The surface this binder covers is built mostly from strands, with loops and short pieces of helix around its edge. It belongs to a cobalamin biosynthesis protein from Halobacteria. The binder is a nanobody, which reaches its target mainly through three loops, CDR1, CDR2 and CDR3.

Target sequence: MSDAISGLDAPDSLVEASPEAAYLWGRVAGDGHVDGDTVVVRAGEATAADRLAALFGATDIDRDRRVTEREYAHNTAVMRTSDEFTVRATTPVARQAAAAFGLPAAGETGGYRFDALTAHRRELLRGIVEGCGTVCYKSDANAVGISVVHDDRALLEAVQNHLDAVVVDAPYGGVNQTSSGGYWFGVADDAGPALGEWLYDGVDDSGLFAPQRRQKIESSIRRVRGGGDE
Starting nanobody: QVQLQESGGGLVQPGGSLRLSCAASGSIDGILFMGWYRQAPGKQREQVATITFTGRTKYADSVKGRFTISRDNAKNTVYLQMNSLKPEDTAVYYCNADYPTSSNSLQDSWGQGTQVTVSS

Predicted complex (target, then binder):
Amino acid sequence: MSDAISGLDAPDSLVEASPEAAYLWGRVAGDGHVDGDTVVVRAGEATAADRLAALFGATDIDRDRRVTEREYAHNTAVMRTSDEFTVRATTPVARQAAAAFGLPAAGETGGYRFDALTAHRRELLRGIVEGCGTVCYKSDANAVGISVVHDDRALLEAVQNHLDAVVVDAPYGGVNQTSSGGYWFGVADDAGPALGEWLYDGVDDSGLFAPQRRQKIESSIRRVRGGGDE
Amino acid sequence: QVQLQESGGGLVQPGGSLRLSCAASGSIDGILFMGWYRQAPGKQREQVATITFTGRTKYADSVKGRFTISRDNAKNTVYLQMNSLKPEDTAVYYCNADYPTSSNSLQDSWGQGTQVTVSS
């Protein structure tokens, strides 16, 4: 089963510290929730959804693809599909992770007790940024913008605390409200390339990443270097 | 700067459907979210629906279950599918995008609006 889905092996435990647990619960914090025995996590691409599903192992997993444009079946081989996927796992691990890491139910504020995952801070932050982060090339500044946006201010404050502890110097702005009532902050533009490289260093060996999100950060860094003339 | 162009408005009977589109162009990298707002004559502009870069949605209570917002990140386009339209949905619908200009500054952009009229 796991070999057919993504080639990822589920860890022995999702509630003990591991790169897999840090990445998964980072993704759930960024774009998911925990409610009772159910974990919900979203992804914007099929490969990322498959990898997240594989991390739950032999649990009851439902995977919904949401169509945002109608697919027109036709006599060509071209199909248009939604880039939105929801992975829903029913497992006792859900309650255990909510208790261990302070992961909230939908619409609630979490405690985000990620201190237990600090040995895997890179994977934790990668998961969170993939879940609720925006990465872009900023042509006016010739910089890489990394921003985090979420309805739960407490999550953003937890991310800032972890950024203070990483080996990369990644200054950031204060947590402020958006026009829609959520919260956001950005990493300083000149710190984006180093942080982005650090977030994805070594990731090919683990498979703990969303390919399109990685491609976005790499292309943005390449544009800074190409446009900046070393 | 981000430039936004709405389309898809029009006149429709109660119970009918419309699909609004909003295409973003210009310096579109880094958009945090896009959304739809509406303003009826004599009323304040109100949020209808928003969607983040990752697909997380919010809806006004008055449209939940009837309207669906979606985003095609490859096309930088946001859609609003409006079903079961009511005369109370009559308004100018505006597309909006928020994007950061620094680590602690947001800028928003607005389209010029598209009229939706629900009348028998």
């Amino acid at each position: 089963m796991s070999d057919a889905i993504s080639g990822l092996d589920a860890p022995d435990s999702l509630v003990e510290a591991s790169p897999e647990a840090a990445y998964l619960w980072g993704r759930v914090a960024g774009d998911g929730h925990v409610d009772g025995d159910t974990v919900v996590v979203r992804a914007g691409e099929a490969t990322a959804a498959d990898r997240l599903a594989a991390l739950f192992g032999a649990t009851d997993i439902d995977r919904d693809r949401r169509v945002t444009e109608r697919e027109y079946a036709h006599n060509t081989a071209v199909m248009r599909t939604s880039d939105e996927f929801t992975v829903r796992a029913t497992t006792p691990v859900a309650r255990q992770a909510a208790a261990a890491f302070g992961l909230p139910a939908a619409g609630e504020t979490g405690g985000y007790r990620f201190d237990a995952l600090t040995a895997h801070r890179r994977e934790l932050l990668r998961g969170i940024v993939e879940g609720c982060g925006t990465v872009c090339y900023k042509s006016d500044a010739n910089a890489v913008g990394i921003s985090v946006v979420h309805d739960d201010r407490a999550l953003l404050e937890a991310v800032q605390n972890h950024l203070d502890a990483v080996v990369v110097d990644a200054p950031y702005g204060g947590v402020n409200q958006t026009s829609s009532g959520g919260y956001w902050f950005g990493v300083a533009d000149d710190a984006g390339p180093a942080l982005g490289e650090w977030l994805y260093d070594g990731v090919d060996d683990s498979g703990l990443f969303a390919p399109q999100r990685r491609q976005k950060i790499e292309s943005s860094i390449r544009r800074v270097r190409g446009g900046g003339d070393e | 700067q981000v430039q936004l162009q709405e389309s898809g408005g029009g006149l429709v009977q109660p119970g009918g459907s419309l699909r609004l589109s909003c295409a973003a162009s210009g310096s579109i990298d880094g958009i945090l979210f896009m959304g739809w707002y509406r303003q009826a004559p004599g009323k304040q502009r109100e949020q209808v629906a928003t969607i983040t870069f990752t697909g997380r949605t919010k809806y006004a209570d008055s449209v939940k279950g009837r309207f669906t917002i979606s985003r095609d990140n490859a096309k930088n386009t946001v859609y609003l599918q409006m079903n079961s339209l009511k005369p109370e949905d009559t308004a100018v619908y505006y597309c909006n995008a928020d994007y950061p200009t620094s680590s602690n500054s947001l800028q928003d952009s607005w389209g010029q609006g598209t009229q939706v009229t629900v009348s028998s």

Numbering is sequential along each chain, not an antibody scheme. On the target, Trp184 is a broad aromatic surface, with Thr134, Cys136 and Thr178 also in reach. Ser179 and Ser180 offer polar groups, and Asp151 a negative charge. In the starting design, the binder's Leu32 and Leu106 meet Trp184, Asp98 hydrogen-bonds to Ser179, and Lys58 pairs with Asp151.

Structures and verdicts alike are computed; no affinity has been measured here. Each mutant is compared with the current lead, so try a guess before reading each answer.

Is F33I, made together with Q107E, a neutral change as far as binding goes?

Prediction: No, it's beneficial. In CDR1, Phe33 rests against target Thr178 and Ser180, while Ile33 keeps only a slight touch on Ser180. Residue 107, in CDR3, has no steady target contact before or after. The contacts shrink, so they don't explain the gain; we can infer only that an aromatic ring isn't essential at 33. Neither mutation can claim the credit alone. Both enter the current lead.

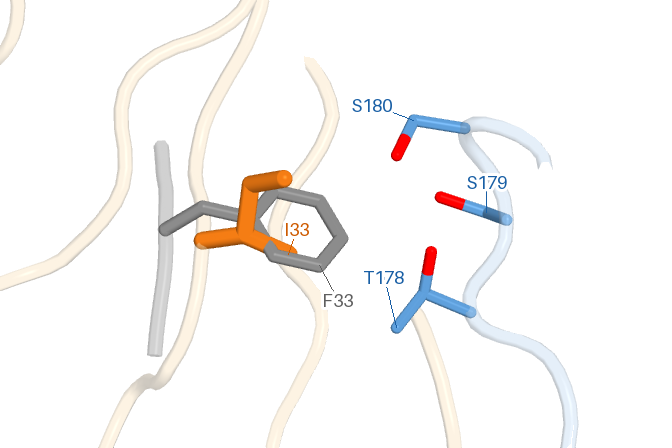
F33I in close-up, with the old side chain gray, the new one orange, and target residues Thr178, Ser179 and Ser180 blue. Throughout, dashed lines are the polar contacts of just the one model drawn; a bond that most other predictions lack is treated as absent in the text.

Compare the S105T, L106F mutant with the current lead: which binds the target more tightly?

Prediction: The current lead does, by a wide margin. Both mutations are in CDR3. Ser105 only grazes target Trp184, whereas Leu106 sits against target Thr178 and Trp184. The mutant's modelled pose is too uncertain to show what replaces these contacts. One inference is that the larger ring of Phe106 fits poorly where Leu sits, but S105T arrives with it and the blame can't be divided. The current lead stays.

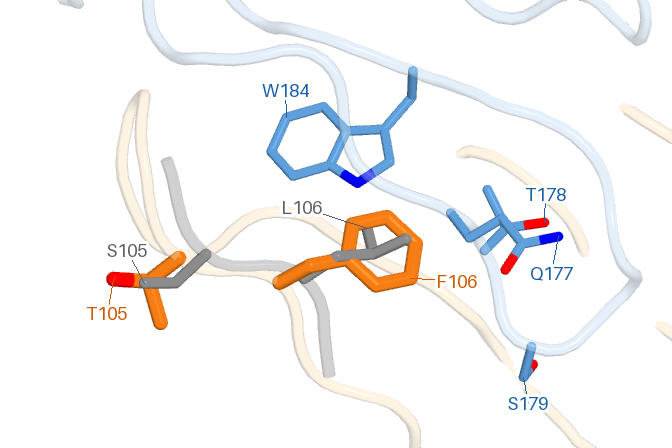
L106F and S105T beside target residues Gln177, Thr178, Ser179 and Trp184.

Does the G30N, L106V mutant improve complementarity at the interface with the target?

Prediction: No, binding worsens, and greatly. In CDR1, Asn30 keeps Gly30's light touch on target Cys136 and adds another on Lys138. In CDR3, Val106 still meets Trp184 but loses Thr178. Val is smaller than Leu, so it probably fills this site less well. The two mutations aren't separated, and the current lead is unchanged.

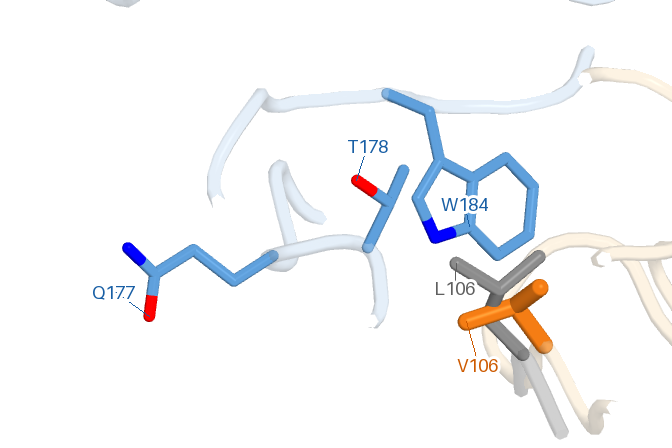
L106V beside target residues Gln177, Thr178 and Trp184.

Is the L32G, D98G, S103I mutant neutral as far as binding goes?

Prediction: No, it's detrimental, severely so. In the lead, Leu32 of CDR1 lies against target Thr134 and Trp184. In CDR3, Asp98 hydrogen-bonds to both the side chain and the backbone of target Ser179, and Ser103 pairs backbone to backbone with target Gly186. No dependable pose emerges for the mutant. Glycine has no side chain to replace what Leu32 and Asp98 offer, a likely part of the loss, though the share of each mutation is unknown. The lead stands.

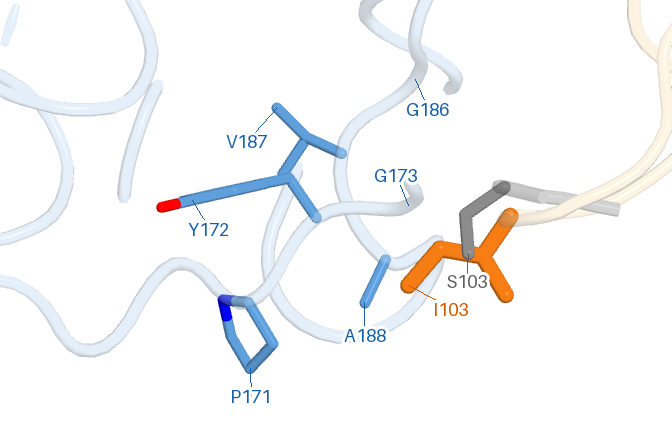
S103I beside target residues Pro171, Tyr172, Gly173, Gly186, Val187 and Ala188.

Compare the T50A, T57E mutant with the current lead: which binds the target more tightly?

Prediction: Neither; they look equivalent. Both positions are in CDR2. Thr50 rests on target Ser180, and Ala50 merely grazes it. Thr57 lightly touches target Arg66; Glu57 forms a salt bridge with it but also comes near target Glu84, which carries the same negative charge. Attraction and repulsion may roughly cancel. Neither mutation is carried forward.

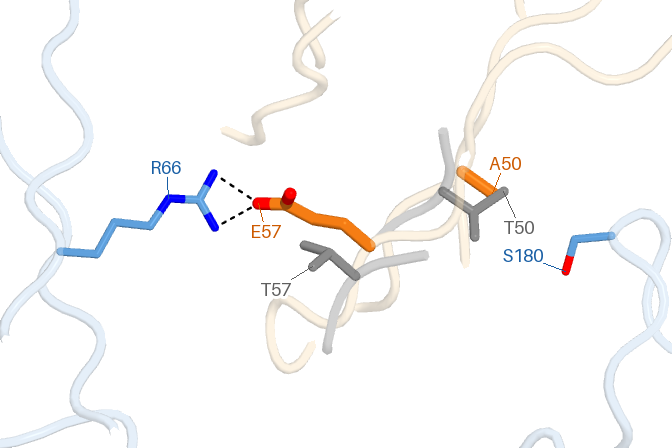
T57E and T50A beside target residues Arg66 and Ser180.

Does the D98V, S105D mutant improve complementarity at the interface with the target?

Prediction: No, binding worsens. Both mutations are in CDR3. Asp98 hydrogen-bonds to target Ser179, side chain and backbone, while Val98 only brushes against it. Residue 105 grazes Trp184 either way. Nearby, the binder's Asp108 gains a hydrogen bond to Ser179 as its Asn96 loses one. Val's nonpolar side chain can't make Asp98's hydrogen bonds, which plausibly costs affinity, although S105D may contribute. The current lead remains.

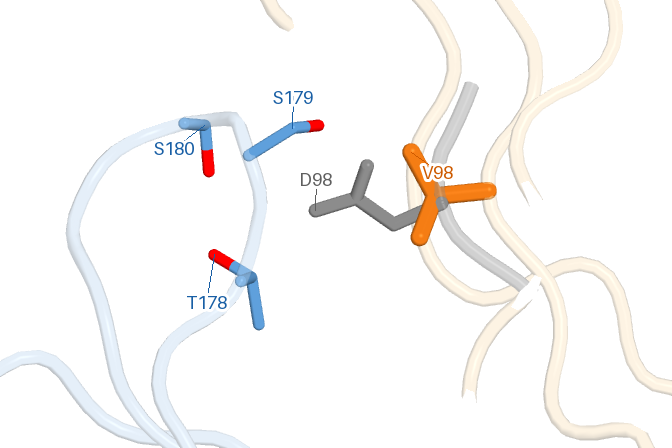
D98V beside target residues Thr178, Ser179 and Ser180.

Is the D29N, F53L, L106D mutant neutral as far as binding goes?

Prediction: No, it's strongly detrimental. In the lead, Asp29 of CDR1 hydrogen-bonds to target Ser139, Phe53 of CDR2 leans on target Thr134, and Leu106 of CDR3 covers Thr178 and Trp184. The mutant can't be placed reliably, so its own contacts are unknown. A charged Asp probably suits the spot beside Trp184 less well than Leu, but three mutations share this result. The lead is kept.

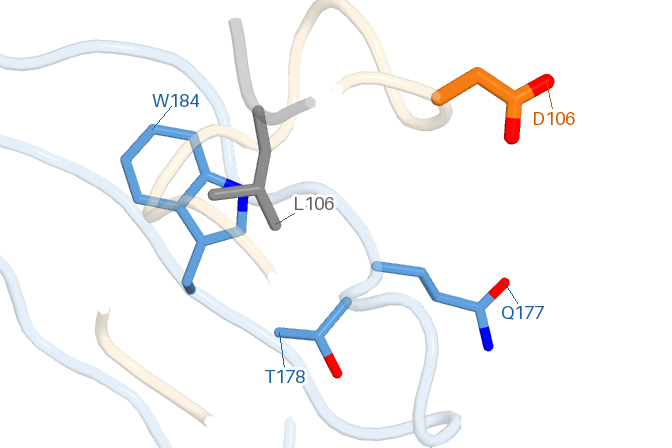
L106D, laid onto the earlier design's pose, beside target residues Gln177, Thr178 and Trp184.

Compare the T52Y, F53M, S102F mutant with the current lead: which binds the target more tightly?

Prediction: The current lead does. In CDR2, Tyr52 makes fuller contact with target Val149 than Thr52, and Met53 stays on Thr134 as Phe53 does. In CDR3, Ser102 grazes Trp184, but Phe102 settles on target Asp140 and Ala141. The binder's Leu32 also reaches Ser147 and its Asp108 bonds to Ser179, while Ser103 loses its backbone hydrogen bond with Gly186. On balance these contacts don't explain the predicted loss. Nothing is carried forward.

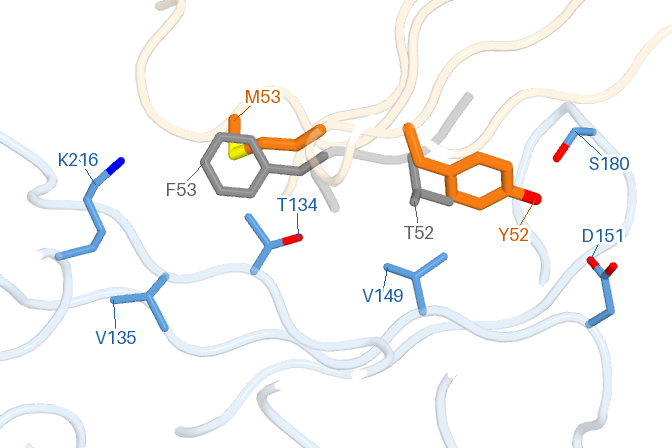
T52Y and F53M beside target residues Thr134, Val135, Val149, Asp151, Ser180 and Lys216.

Does T54N improve complementarity at the interface with the target?

Prediction: Yes, binding improves. Residue 54 is in CDR2, and with either Thr or Asn its side chain hydrogen-bonds to the backbone of target Gly131. Around it, the binder's Phe53 gains contact with target Cys132 and Gly133, and Ile33 with Ser180. Asn is polar and still compact, so it can plausibly keep the bond while its neighbors settle in. As the only mutation, T54N accounts for the whole predicted gain, and it joins the current lead.

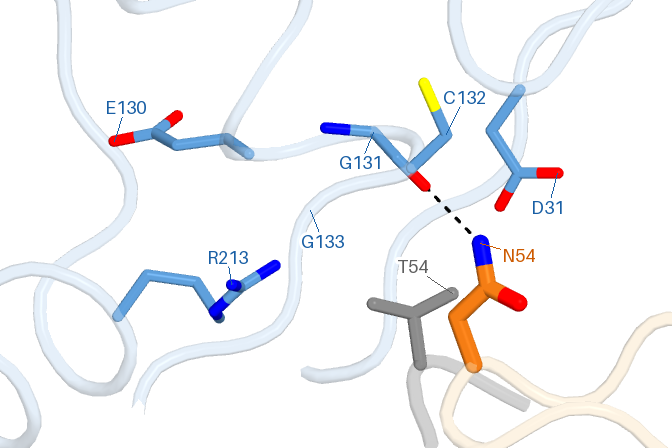
T54N beside target residues Asp31, Glu130, Gly131, Cys132, Gly133 and Arg213.

Is the D29E, L32Y, L106F mutant neutral as far as binding goes?

Prediction: No, it's detrimental, by a large margin. In the lead, Asp29 and Leu32, both in CDR1, meet target Cys136 and target Thr134 with Trp184, respectively. Leu106 in CDR3 meets Thr178 and Trp184. The model settles on no clear arrangement for the mutant. Every replacement is larger than the residue it displaces, so crowding is a fair inference, but no single mutation can be blamed. The lead holds.

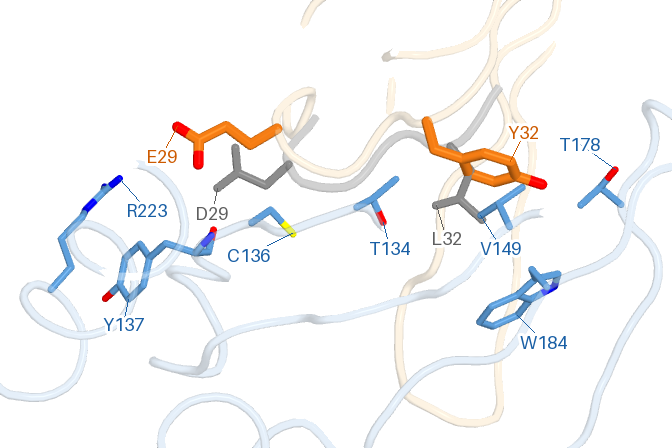
D29E and L32Y beside target residues Thr134, Cys136, Tyr137, Val149, Thr178, Trp184 and Arg223.

Compare the G30I, P100V, S105T mutant with the current lead: which binds the target more tightly?

Prediction: The mutant does. In CDR1, Gly30 barely reaches target Cys136, while Ile30 lies firmly on Cys136 and Thr134. In CDR3, Val100 stays on Trp184 as Pro100 does, and residue 105 grazes Trp184 either way. Elsewhere on the binder, Asn104 gains a hydrogen bond to target Lys138, Asp98 reaches Thr178, and Asp29 moves from Cys136 to Lys138. Against that, Ile33 loses Ser180 and Ser103 its backbone bond with Gly186. Ile30's added nonpolar surface is a likely help, but the credit is shared. All three mutations enter the current lead.

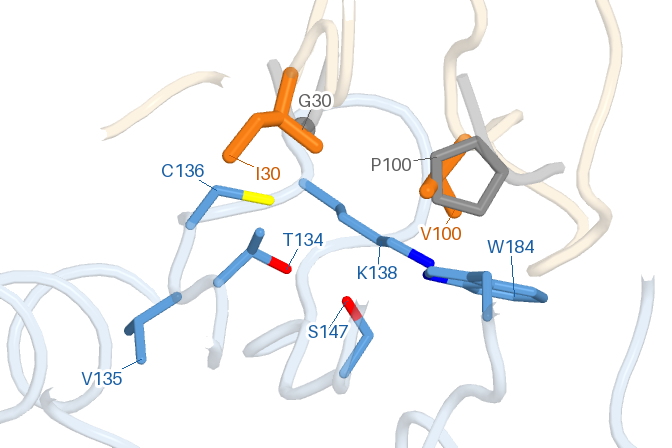
P100V and G30I beside target residues Thr134, Val135, Cys136, Lys138, Ser147 and Trp184.

Does T50L improve complementarity at the interface with the target?

Prediction: No, binding worsens, and greatly. This CDR2 residue grazes target Ser180 as Thr and as Leu, so the contacts don't show the cause. Size is one possible reason: Leu is bulkier than Thr, whereas the smaller Ala50 appeared earlier in a mutant predicted to match its lead. Here the mutation is alone, so the loss is its own. The lead keeps Thr50.

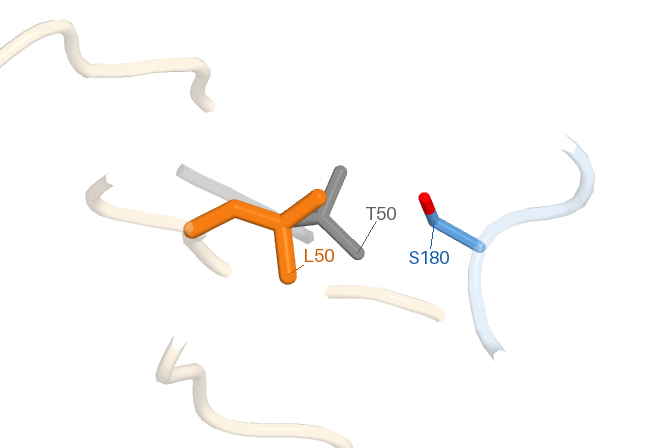
T50L beside target residue Ser180.

Is the I33S, K58R mutant neutral as far as binding goes?

Prediction: Yes, neutral. In CDR1, Ile33 rests on target Thr178, and Ser33 only skims Ser180. In CDR2, Arg58 keeps Lys58's salt bridge with target Asp151 and adds a hydrogen bond to the backbone of Ser180. The binder's Gln47 and Asp98 also gain bonds to that backbone, and Asp108 contacts Ser179, while Leu32 loses Thr134. Lys and Arg are both positively charged, which probably explains why the pairing with Asp151 survives. The lead stays as it is.

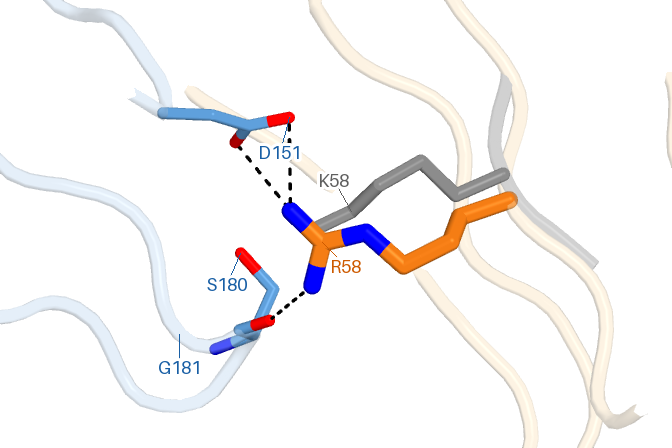
K58R beside target residues Asp151, Ser180 and Gly181.

Compare the L32Y, D98S, N104D mutant with the current lead: which binds the target more tightly?

Prediction: The current lead does, by far. Its Leu32 covers target Thr134 and Trp184, and its Asp98 touches Thr178 and hydrogen-bonds to Ser179. Its Asn104, in CDR3, bonds to Lys138 and to the backbone of Val187, and lies against Asp189. The mutant gives no pose firm enough to compare. Asp104 would bring a negative charge near the target's own Asp189, a possible source of repulsion, but the mutations aren't separated. None is kept.

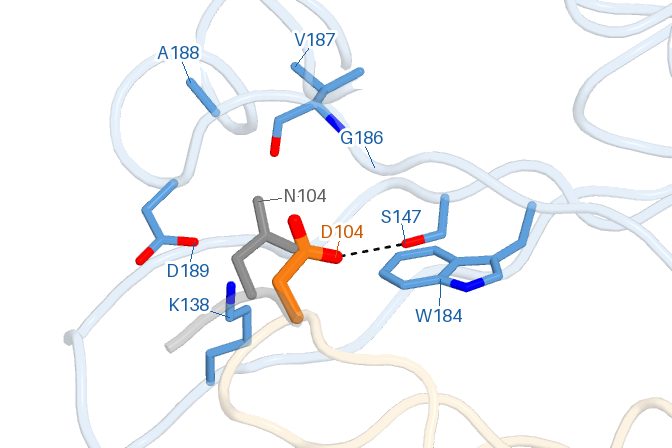
N104D beside target residues Lys138, Ser147, Trp184, Gly186, Val187, Ala188 and Asp189.

Does N54Q improve complementarity at the interface with the target?

Prediction: No, binding worsens, by a large margin. In the lead, Asn54's side chain hydrogen-bonds to the backbone of target Gly131, and its own backbone bonds to Arg42. Gln54 bonds instead to the backbone of Gly133 and to Thr134, and the whole pose shifts. The binder's Ile30 then loses Thr134, Phe53 loses Gly133 and Val149, and Asp29 comes near the like-charged Asp140. Gln has the same amide group on a longer side chain, so length is the likely problem. The lead keeps Asn54.

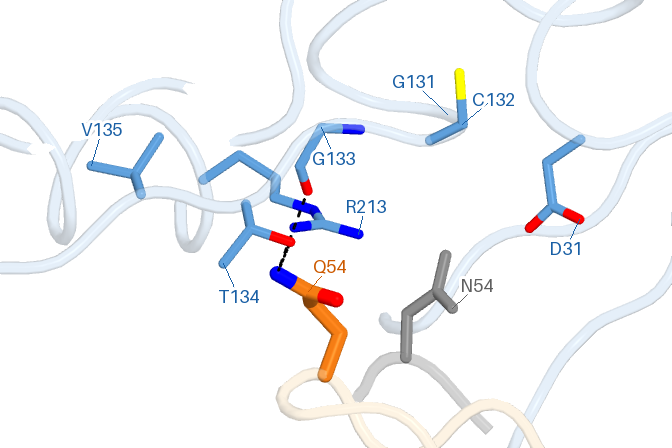
N54Q beside target residues Asp31, Gly131, Cys132, Gly133, Thr134, Val135 and Arg213.

Is the R56Y, K58T, L106I mutant neutral as far as binding goes?

Prediction: No, it's detrimental, and heavily. In CDR2, the lead's Arg56 forms a salt bridge with target Asp31, despite sitting near the like-charged Arg42, and Lys58 forms one with Asp151. In CDR3, Leu106 covers Asn176, Thr178 and Trp184. The mutant's position on the target can't be modelled with confidence. Tyr and Thr are uncharged and can't form those salt bridges, a probable cost, though L106I may also matter. The lead is unchanged.

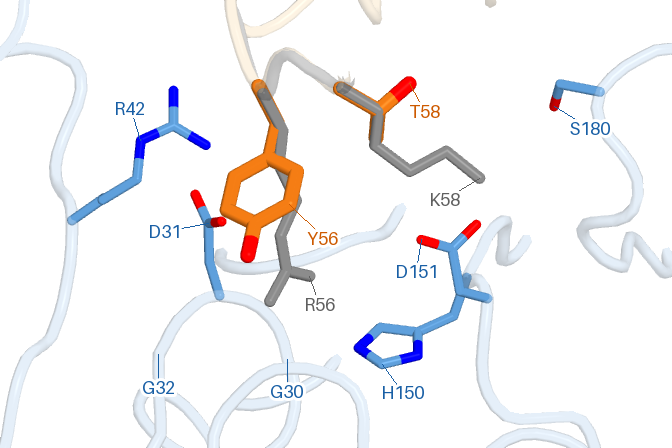
R56Y and K58T, laid onto the earlier design's pose, beside target residues Gly30, Asp31, Gly32, Arg42, His150, Asp151 and Ser180.

Compare the L32G mutant with the current lead: which binds the target more tightly?

Prediction: The current lead does, by a wide margin. Leu32 in CDR1 lies on target Thr134 and Trp184. No trustworthy pose is available for the mutant, but Gly32 has no side chain with which to cover them, which likely accounts for the loss. L32G stands alone here, so the predicted damage is its own. The lead keeps Leu32.

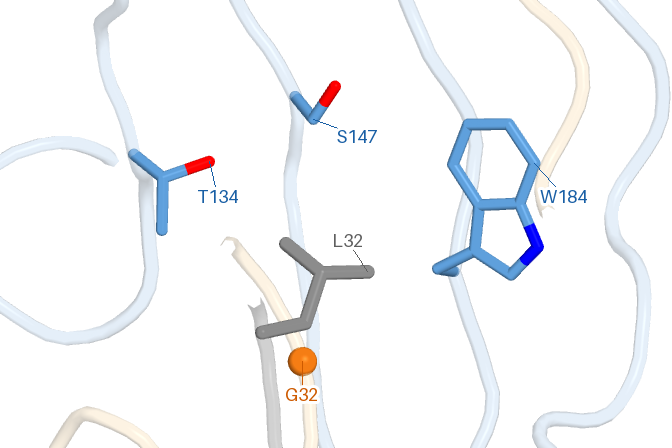
L32G beside target residues Thr134, Ser147 and Trp184.

The overall best is therefore the design that gained G30I, P100V and S105T on top of F33I, Q107E and T54N. It is predicted to bind far better than the starting nanobody.

Final design: QVQLQESGGGLVQPGGSLRLSCAASGSIDIILIMGWYRQAPGKQREQVATITFNGRTKYADSVKGRFTISRDNAKNTVYLQMNSLKPEDTAVYYCNADYVTSSNTLEDSWGQGTQVTVSS

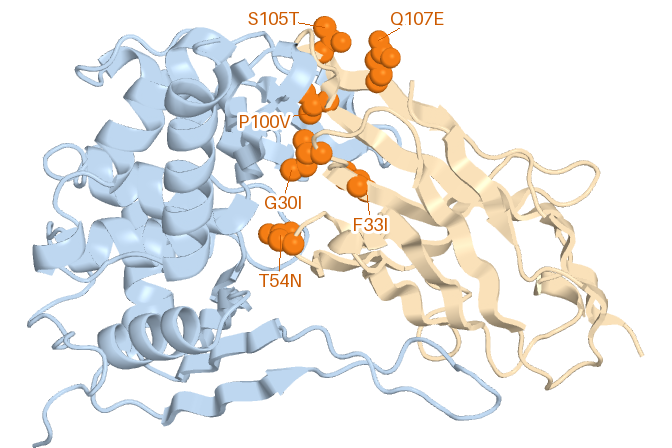
The whole final complex, target pale blue and binder pale orange, with the side chains that differ from the start as orange spheres.

What does this target want from a binder? The predictions favor a mid-sized nonpolar side chain facing Trp184 from position 32, where losing Leu is costly by itself. Leu106 looks just as important: Val, Ile, Phe and Asp all appear there in much weaker mutants, though always with other mutations. Position 54 wants a short polar side chain that reaches the backbone of Gly131; Asn is favored over Thr, and the longer Gln is to be avoided. Position 50 should stay small, since Leu is harmful there.

Other lessons are less certain because mutations came together. Ile30 seems to suit Thr134 and Cys136. Asp98 is worth keeping for its hydrogen bonds to Ser179, as is Asn104 for those to Lys138 and the Val187 backbone. A positive charge at 58 answers Asp151, with Lys and Arg both acceptable, and Arg56 can pair with Asp31. Position 33 appears more forgiving. Above all, the predictions advise against stripping or recharging the leucines around Trp184, and against judging a mutation by its number of contacts alone.